# VH/VL variants against a DUF3850 domain-containing protein

The target is a bacterial DUF3850 domain-containing protein.

Target sequence: MMTHNLKTLPVYFNRVWELEKQFEIRKNDRGFQTGDKLRLEEWTEKDGYTQRFIECTVKYVLHGFEGLTDGYVALGIEINSCVS

Starting design, an antibody Fv with each chain numbered sequentially: VH: DVQLQESGPSLVKPSQTLSLTCSVTGDSVYKGIWSWIRKFPGNRLEYMGYVYLNDYTHYNPSLKSRISITRDTSKNQYYLDLNSVTTEDTATYYCANTTRGYWGQGTLVTVSA VL: DIVLTQSPATLSVTPGNSVSLSCRASQSIYDNLHWYQQKSHESPRLLIKFATTRMSGIPSRFSGSGSGTDFTLSINSVETEDFGMYFCQQLRTGPKTFGGGTKLEIK

Co-folded model of the target and the binder:
């Protein structure tokens, strides 16, 4: 089980927090697998990290799908906890 | 579908604690943002706070010394406790999950001696 | 706290005409704004979430626009059932504050 720290822009971060967005689309540069943990860290180019984060479990990995750019995956996620 | 229902006293004396219950059917309080909101005479809405996953809470700073929001996932309920009330706390109290558009019908609480 | 300023406080309109309601935030909230309608003796009704997304069952004459600090709710061809209070709410950070409201009334 691996934990992946991912920068997340406030627009998308808040949608995950509100349970509106239950997936992530990311470059598969880390070898994401079902059961892995994600730590979504709210971050902006201007201000850096805001110290808010969401912890999720990867429930599903979609790869090789025609609608995704090569090397990208869609991750189905389930929120486990959050800290602000 | 999803229903939220406030319950509790309609009259509370000054200096006492106002305690309300929100009963939720059709969805689980285990996840999501479960809020308390009140409307004062004159149509002003005040966001009081919420309880979230892992019992994380966020309170309006204007109420932070007096407010507690808790939940009981086994009963699928969440609660408001507001301490040391005054007549300024007279309002209609709503439980809500605002991003999902779920609101209770509201309950008027009057604080009077 | 993020302050939301709604204007005008009261907007009088003849049914059939179109109106725009303003909500301004004291700092950027990106698109983290909800619009509500509240009629007398009813709970608030979520019209638009995240600035532009109309909720299911809300008539297409309602639309939301804006981002950052300036937001608009538009009602094209106002109908008699549209009169009442309208509130904006921010959900970016801190308490999820409401604006002071705009009363939409018959002219």
């Amino acid at each position: 089980m691996m934990t992946h720290n991912l920068k997340t822009l406030p627009v998308y971060f808040n949608r995950v927090w509100e349970l509106e967005k239950q997936f992530e689309i990311r470059k598969n540069d880390r070898g994401f697998q079902t059961g892995d943990k994600l730590r979504l860290e709210e971050w902006t180019e201007k201000d850096g990290y805001t110290q808010r984060f969401i912890e999720c479990t990867v429930k599903y990995v979609l790869h090789g799908f025609e609608g995704l750019t090569d090397g990208y995956v869609a991750l189905g996620i389930e929120i486990n906890s959050c800290v602000s | 579908d999803v229903q939220l229902q406030e319950s509790g006293p309609s009259l509370v004396k000054p200096s006492q604690t106002l305690s309300l219950t929100c009963s939720v059917t059709g969805d689980s309080v285990y996840k999501g943002i479960w809020s308390w909101i009140r409307k004062f005479p004159g149509n002003r809405l005040e966001y009081m706070g919420y309880v979230y996953l892992n019992d994380y809470t966020h309170y309006n700073p204007s109420l932070k010394s007096r407010i507690s929001i808790t939940r009981d996932t086994s009963k699928n309920q969440y609660y408001l406790d507001l301490n040391s009330v005054t007549t300024e706390d007279t309002a209609t109290y709503y439980c809500a999950n605002t991003t999902r558009g779920y609101w209770g019908q509201g309950t008027l609480v009057t604080v009077s001696a | 706290d993020i302050v939301l300023t709604q204007s005008p406080a009261t907007l009088s309109v003849t049914p059939g005409n179109s109106v725009s309601l303003s909500c301004r935030a004291s700092q950027s909230i990106y698109d983290n704004l909800h619009w509500y309608q509240q009629k007398s003796h009813e709970s608030p009704r979520l019209l638009i979430k995240f600035a532009t997304t109309r909720m299911s069952g809300i008539p297409s004459r309602f639309s939301g626009s804006g981002s950052g600090t300036d937001f608009t709710l538009s009602i094209n061809s106002v109908e008699t059932e549209d009169f009442g209070m309208y509130f904006c709410q921010q959900l970016r950070t801190g308490p999820k504050t409401f604006g002071g409201g705009t009363k939409l009334e018959i002219k």

Every structure and every effect on binding described here is computed by a prediction model, not measured, and real binding may differ.

## VH T99I with VL L91V

If we introduce VH T99I and VL L91V into the starting design, what we will see is looser predicted binding, by a plain margin, so the starting design remains the current lead. In the lead, VH Thr99 in CDR-H3 hydrogen-bonds to target Glu18 and rests against Glu18 and Glu20. VL Leu91 in CDR-L3 uses its backbone to hydrogen-bond to target Asn14 and its side chain to cover Glu18. The model does not settle the contacts of either new residue. One likely factor is that Ile99 has no side-chain polar group to offer Glu18, but the two substitutions are not separated.

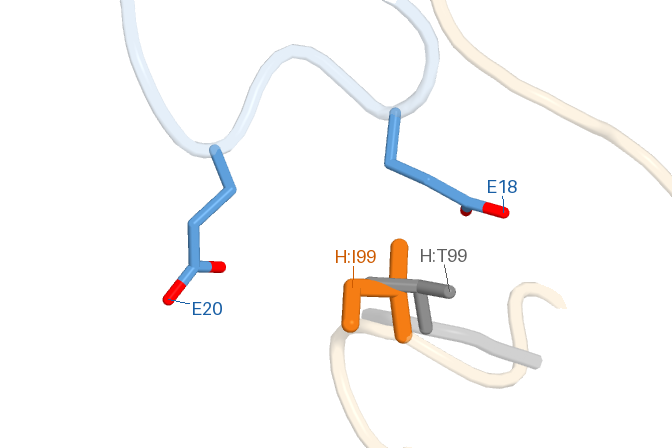
Close-up of VH T99I, with the old side chain in gray, the new one in orange and target residues Glu18 and Glu20 in blue. Throughout, dashed lines are the polar contacts of just the one model drawn; the text counts only contacts that most of the models share.

## VH K31V/I33M with VL L91K/K96N

Computationally, the binder carrying VH K31V/I33M and VL L91K/K96N binds far less favorably than the current lead, which stays as it is. In the lead, VH Lys31 in CDR-H1 forms a salt bridge with target Glu78, and its neighbor Ile33 sits against Trp17 and Glu18. In CDR-L3, VL Leu91 contacts Asn14 and Glu18, while Lys96 forms a salt bridge with Glu18. The replacements have no reliable modelled contacts. Val31 and Asn96 both give up a positive charge that faces a target acid, which probably costs something, though four changes at once leave the share of each unknown.

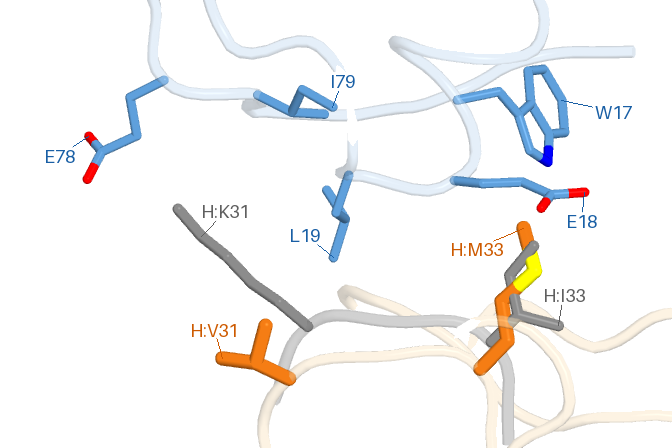
Close-up of VH K31V and I33M near target residues Trp17, Glu18, Leu19, Glu78 and Ile79.

## VL R92W

The short version for VL R92W: likely no change in binding, and the current lead is kept. Arg92 in CDR-L3 forms a salt bridge with target Glu42, but it also sits near target Arg52, which carries the same charge. Trp92 leaves both behind and is modelled against Pro10 and Asn14 instead. Next to it, VL Leu91 loses its backbone hydrogen bond to Asn14 and its contact with Glu18. A reasonable inference is that the large aromatic surface of Trp roughly pays for the contacts that are lost.

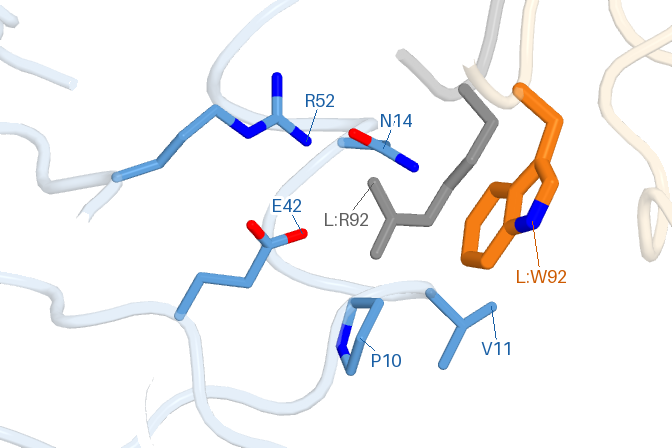
Close-up of VL R92W with target residues Pro10, Val11, Asn14, Glu42 and Arg52.

## VH Y52F/T99I

For binding to the target, VH Y52F/T99I is predicted to be harmful, and by a large margin, so the current lead stands. Tyr52 in CDR-H2 hydrogen-bonds through its side chain to the backbone of target Trp17 and also lies against Trp17 and Cys82. Thr99 in CDR-H3 brings its hydrogen bond to Glu18. Neither new residue has a dependable modelled position. Both substitutions remove a side-chain hydroxyl while leaving a nonpolar group, so lost hydrogen bonding is a likely cause. The pair does not show which hydroxyl matters more.

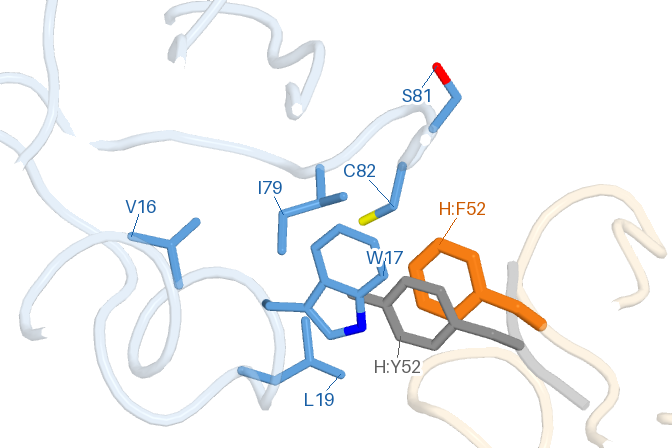
Close-up of VH Y52F with target residues Val16, Trp17, Leu19, Ile79, Ser81 and Cys82.

## VL D31G

If we introduce VL D31G, what we will see is much looser predicted binding, and the current lead is unchanged. Asp31 in CDR-L1 forms a salt bridge with target Arg15. Gly31 has no side chain, so it cannot replace that bridge, and the model gives no trustworthy contacts for it. Because this is a single substitution, the large predicted loss belongs to this position alone. The simplest inference is that Arg15 needs a negative charge opposite it.

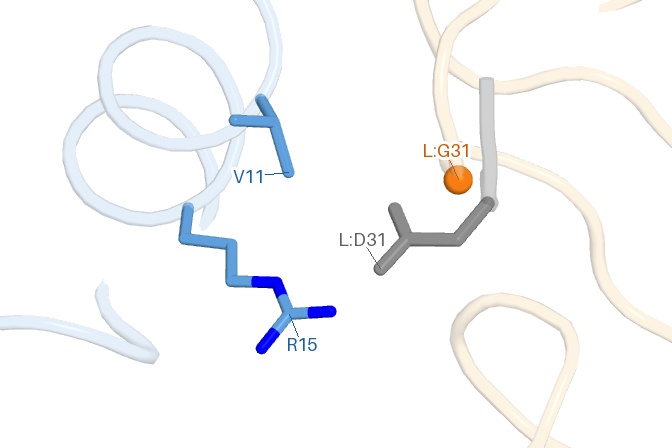
Close-up of VL D31G with target residues Val11 and Arg15.

## VH T99I with VL D31S

Computationally, the binder carrying VH T99I and VL D31S binds far less favorably than the current lead, which is retained. VL Asp31 again starts from its salt bridge with target Arg15, and VH Thr99 from its hydrogen bond to Glu18. Ser31 is polar but uncharged, and Ile99 is nonpolar, so neither can reproduce the contact it replaces in kind. The modelled contacts of both are uncertain. Loss of the charge at VL 31 is a likely contributor, but Ile99 may add to the damage.

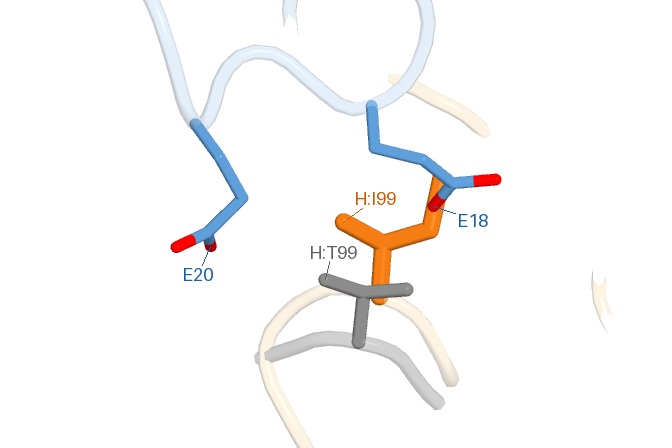
Close-up of VH T99I, with the variant laid onto the earlier design's pose, near target residues Glu18 and Glu20.

## VH G32T/Y50A/Y52W with VL F50I

The short version for VH G32T/Y50A/Y52W with VL F50I: likely much worse binding, with the current lead left in place. Gly32 in CDR-H1 and Tyr50 in CDR-H2 make only slight contact with target Leu19 and Trp17, respectively. The larger contacts belong to VH Tyr52, on Trp17 and Cys82, and to VL Phe50 in CDR-L2, which covers Arg15, Glu18 and Glu20. None of the four new residues is placed with confidence. Three aromatic side chains are altered, two of them to smaller aliphatic ones, so lost contact surface is a plausible reason, but no single change can be blamed.

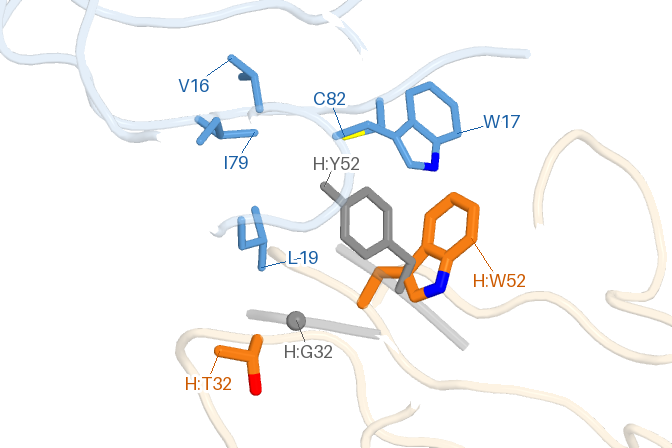
Close-up of VH G32T and Y52W with target residues Val16, Trp17, Leu19, Ile79 and Cys82.

## VH I33R

For binding to the target, VH I33R is predicted to be strongly harmful, and the current lead is not replaced. Ile33 in CDR-H1 sits against target Trp17 and Glu18. Arg33 is longer and charged, and its contacts are not resolved. Opposite charge toward Glu18 might sound attractive, yet it does not rescue this variant. The likely inference is that a compact nonpolar residue suits this site better than a long charged one.

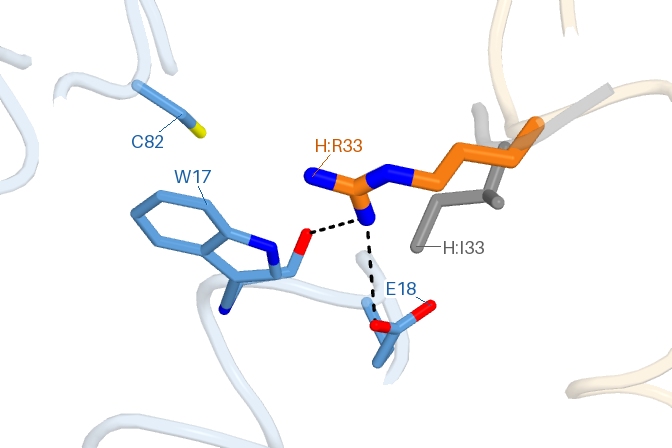
Close-up of VH I33R with target residues Trp17, Glu18 and Cys82.

## VH Y56H

If we introduce VH Y56H, what we will see is tighter predicted binding, and this variant becomes the current lead. Tyr56 in CDR-H2 rests against target Trp17 and Cys82 and hydrogen-bonds to Ser84. His56 keeps only slight contact with Ser81 and Cys82. Elsewhere, VH Tyr52 gains contact with Leu19 and VH His58 with Trp17, while VH Thr99 no longer lies against Glu18. The substituted residue itself does less than before, so the contacts do not clearly explain the gain.

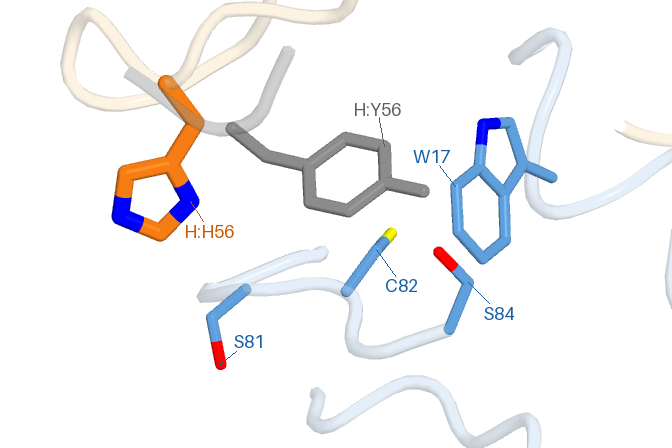
Close-up of VH Y56H with target residues Trp17, Ser81, Cys82 and Ser84.

## VL L91D/R92M

Computationally, the binder carrying VL L91D/R92M binds far less favorably than the current lead, so Y56H is carried on without it. Leu91 in CDR-L3 covers target Glu18 and makes a backbone hydrogen bond to Asn14. Arg92 forms a salt bridge with Glu42 and a backbone hydrogen bond to Arg52, despite the like charge there. The new contacts are unresolved. Asp91 would bring a negative charge toward the negative Glu18, a likely source of repulsion, though the contribution of Met92 is not isolated.

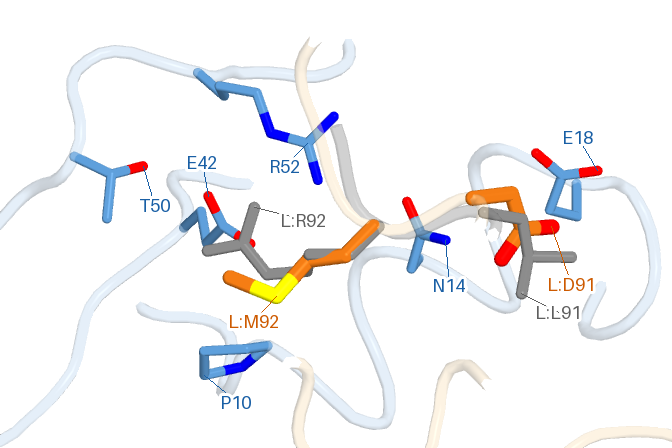
Close-up of VL L91D and R92M, with the variant laid onto the earlier design's pose, near target residues Pro10, Asn14, Glu18, Glu42, Thr50 and Arg52.

## VL L91F/K96R

The short version for VL L91F/K96R: likely no change, and the current lead remains. Phe91 keeps the contact that Leu91 makes with target Glu18 but loses the backbone hydrogen bond to Asn14. At the other CDR-L3 position, Arg96 preserves the salt bridge that Lys96 forms with Glu18. Keeping a nonpolar side chain at 91 and a positive charge at 96 probably accounts for the steady result.

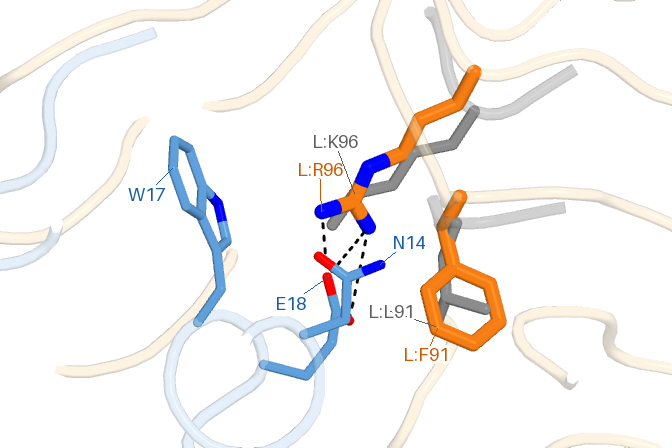
Close-up of VL L91F and K96R with target residues Asn14, Trp17 and Glu18.

## VH L53I with VL N32S

For binding to the target, VH L53I with VL N32S is predicted to be beneficial, and the pair joins Y56H in the current lead. In CDR-H2, Leu53 lies against target Ile79; Ile53 keeps that contact and adds Asn80. In CDR-L1, Ser32 retains the hydrogen bond that Asn32 makes to Asn14, with less surface contact. VH Ile33 gains Leu19 and VH His56 gains Ser81, while VH Tyr52 gives up Leu19. The nonpolar match between Ile53 and Ile79 may help, but the two substitutions are not tested apart.

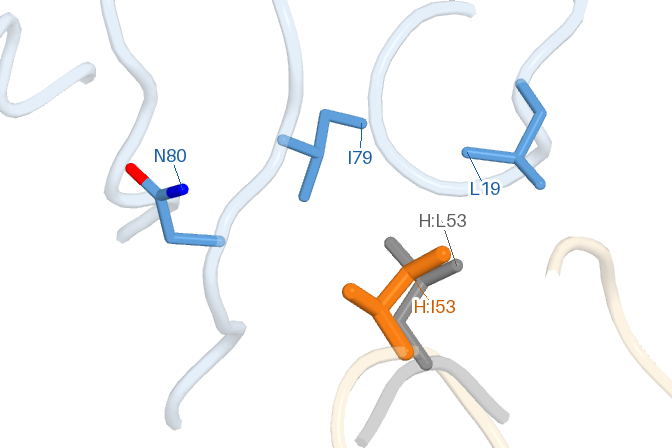
Close-up of VH L53I with target residues Leu19, Ile79 and Asn80.

## VH K31T/Y50W/T99P with VL F50L

If we introduce VH K31T/Y50W/T99P and VL F50L, what we will see is much looser predicted binding, and the current lead holds. In that lead, VH Lys31 pairs with target Glu78, VH Tyr50 hydrogen-bonds to Trp17, and VH Thr99 hydrogen-bonds to Glu18. VL Phe50 covers Arg15, Glu18 and Glu20. The variant's own contacts are not reliably modelled. Thr31 lacks the charge to pair with Glu78, and Pro99 lacks a side-chain hydroxyl, so lost polar contacts are a likely part of the story. The four effects cannot be divided.

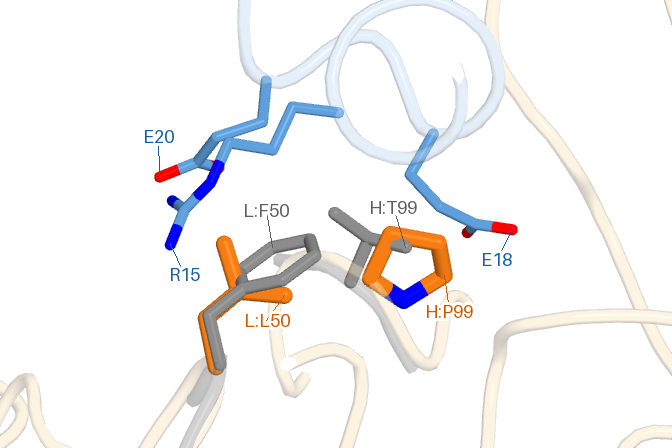
Close-up of VH T99P and VL F50L, with the variant laid onto the earlier design's pose, near target residues Arg15, Glu18 and Glu20.

## VL L91F

Computationally, the binder carrying VL L91F binds comparably to the current lead, which is kept. Here the substitution stands alone. Leu91 contacts target Glu18 in this lead, without the earlier hydrogen bond to Asn14, and Phe91 contacts the same residue. Both side chains are nonpolar and sizeable, which probably explains why the exchange is neutral.

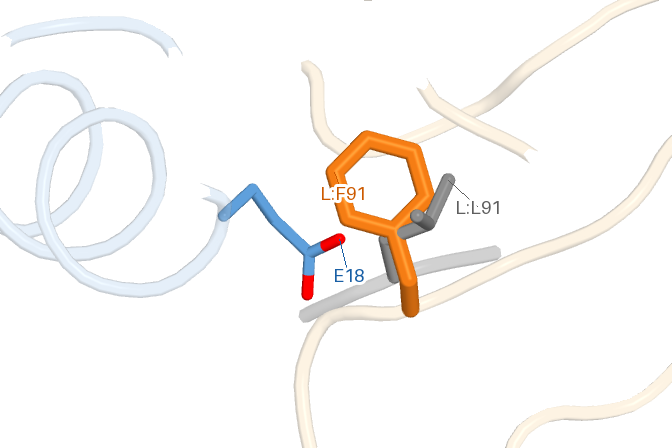
Close-up of VL L91F with target residue Glu18.

## VH I33P with VL R92S/G94D/K96R

The short version for VH I33P with VL R92S/G94D/K96R: likely better binding, and all four substitutions enter the current lead. VH Pro33 keeps Ile33's contact with target Glu18 but drops Leu19, which VH Lys31 now covers. VL Ser92 gives up the salt bridge with Glu42, keeps the backbone hydrogen bond to Arg52, and removes the like charge beside it. VL Arg96 maintains the salt bridge with Glu18, while position 94 has no steady target contact before or after. VH His56 regains Cys82 and a hydrogen bond to Ser84 but loses Ser81; VH Asn54 and His58 lose contacts with Asn80 and Trp17. Relief of repulsion at Arg52 may help, but the gain belongs to the group.

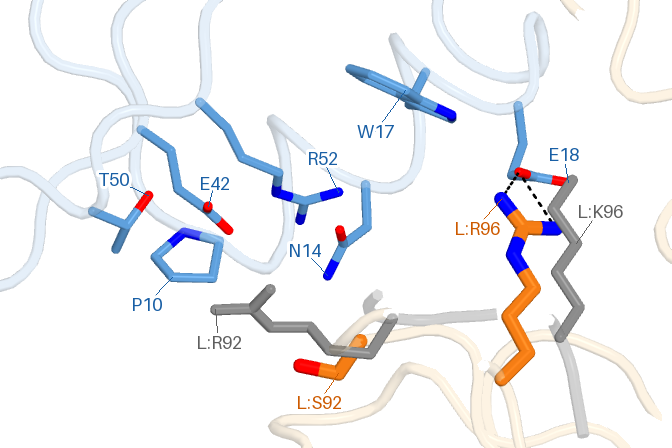
Close-up of VL R92S and K96R with target residues Pro10, Asn14, Trp17, Glu18, Glu42, Thr50 and Arg52.

## VH K31R with VL Y30V

For binding to the target, VH K31R with VL Y30V is predicted to be harmful, by a plain margin, and the current lead is unaltered. In CDR-H1, VH Arg31 keeps Lys31's contact with target Leu19 and even adds a side-chain hydrogen bond to the backbone of Ile79. In CDR-L1, VL Tyr30 rests against Pro10, whereas Val30 only grazes Val11. The smaller, non-aromatic side chain at VL 30 is the likelier weakness, although the pair does not prove it.

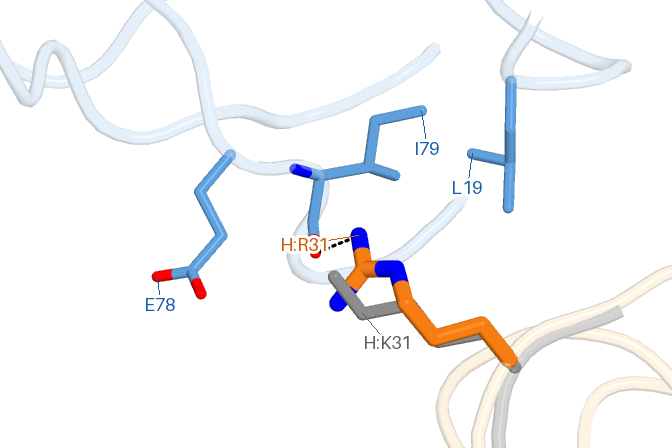
Close-up of VH K31R with target residues Leu19, Glu78 and Ile79.

## VH I53R with VL Y30R/L91I/S92T

If we introduce VH I53R and VL Y30R/L91I/S92T, what we will see is much looser predicted binding, and the current lead is not displaced. VH Ile53 lies against target Ile79 and Asn80, VL Tyr30 against Pro10, and VL Leu91 against Glu18; VL Ser92 supplies a backbone hydrogen bond to Arg52. The replacements' contacts are unresolved. Charged Arg residues probably suit the nonpolar Ile79 and Pro10 poorly, but the variant does not separate them from the milder changes in CDR-L3.

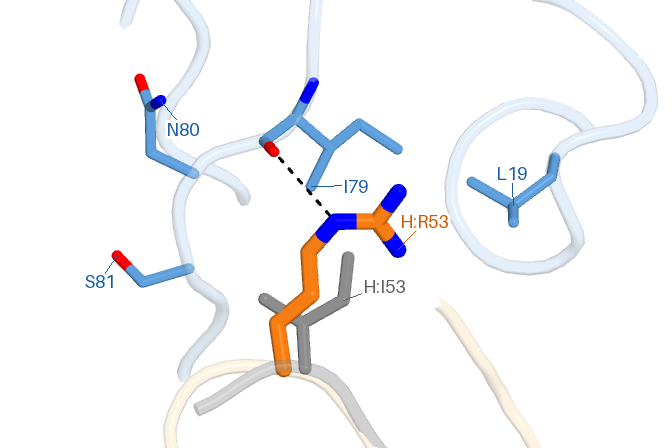
Close-up of VH I53R with target residues Leu19, Ile79, Asn80 and Ser81.

## The best design

The overall best is the lead carrying VH I33P/L53I/Y56H and VL N32S/R92S/G94D/K96R. It is predicted to bind far better than the starting design, with moderate confidence in its modelled interface.

Final design, VH and VL: VH: DVQLQESGPSLVKPSQTLSLTCSVTGDSVYKGPWSWIRKFPGNRLEYMGYVYINDHTHYNPSLKSRISITRDTSKNQYYLDLNSVTTEDTATYYCANTTRGYWGQGTLVTVSA VL: DIVLTQSPATLSVTPGNSVSLSCRASQSIYDSLHWYQQKSHESPRLLIKFATTRMSGIPSRFSGSGSGTDFTLSINSVETEDFGMYFCQQLSTDPRTFGGGTKLEIK

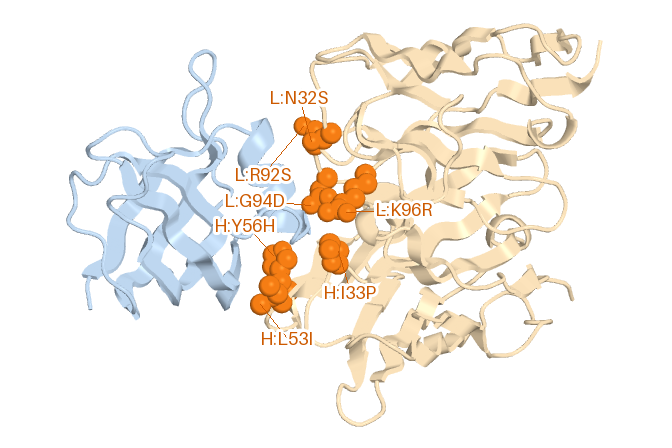
The whole final complex, with the target in pale blue, the binder in pale orange and the side chains that differ from the start as orange spheres.

## What this target wants from a binder

The predictions favor matching the target's charges first. VL 31 has the clearest case: Asp faces target Arg15, and removing it alone is predicted to be very costly. VL 96 should stay positive toward Glu18; Arg keeps that bridge in both variants that carry it, while Asn appears only in a much weaker combination.

In VH, position 33 favors a compact nonpolar residue, with Pro accepted as part of a group and Arg strongly disfavored on its own. Position 53 appears to favor Ile against Ile79, and His at 56 is favored by itself, for reasons the contacts leave open. Tyr50, Tyr52 and Thr99 are best kept: every variant that changes them is predicted to be weaker, though always alongside other substitutions. Lys31 is less certain for the same reason.

In VL, the aromatic residues Tyr30 and Phe50 are also safer kept, again on evidence from combinations. Position 91 accepts Leu or Phe over Glu18; an acid there is a poor bet. Position 92 is more tolerant, since Trp is neutral and Ser belongs to the best design. Ser at 32 can keep the hydrogen bond to Asn14.

Above all, the predictions advise against losing the charge opposite Arg15 or placing a long charged side chain at VH 33.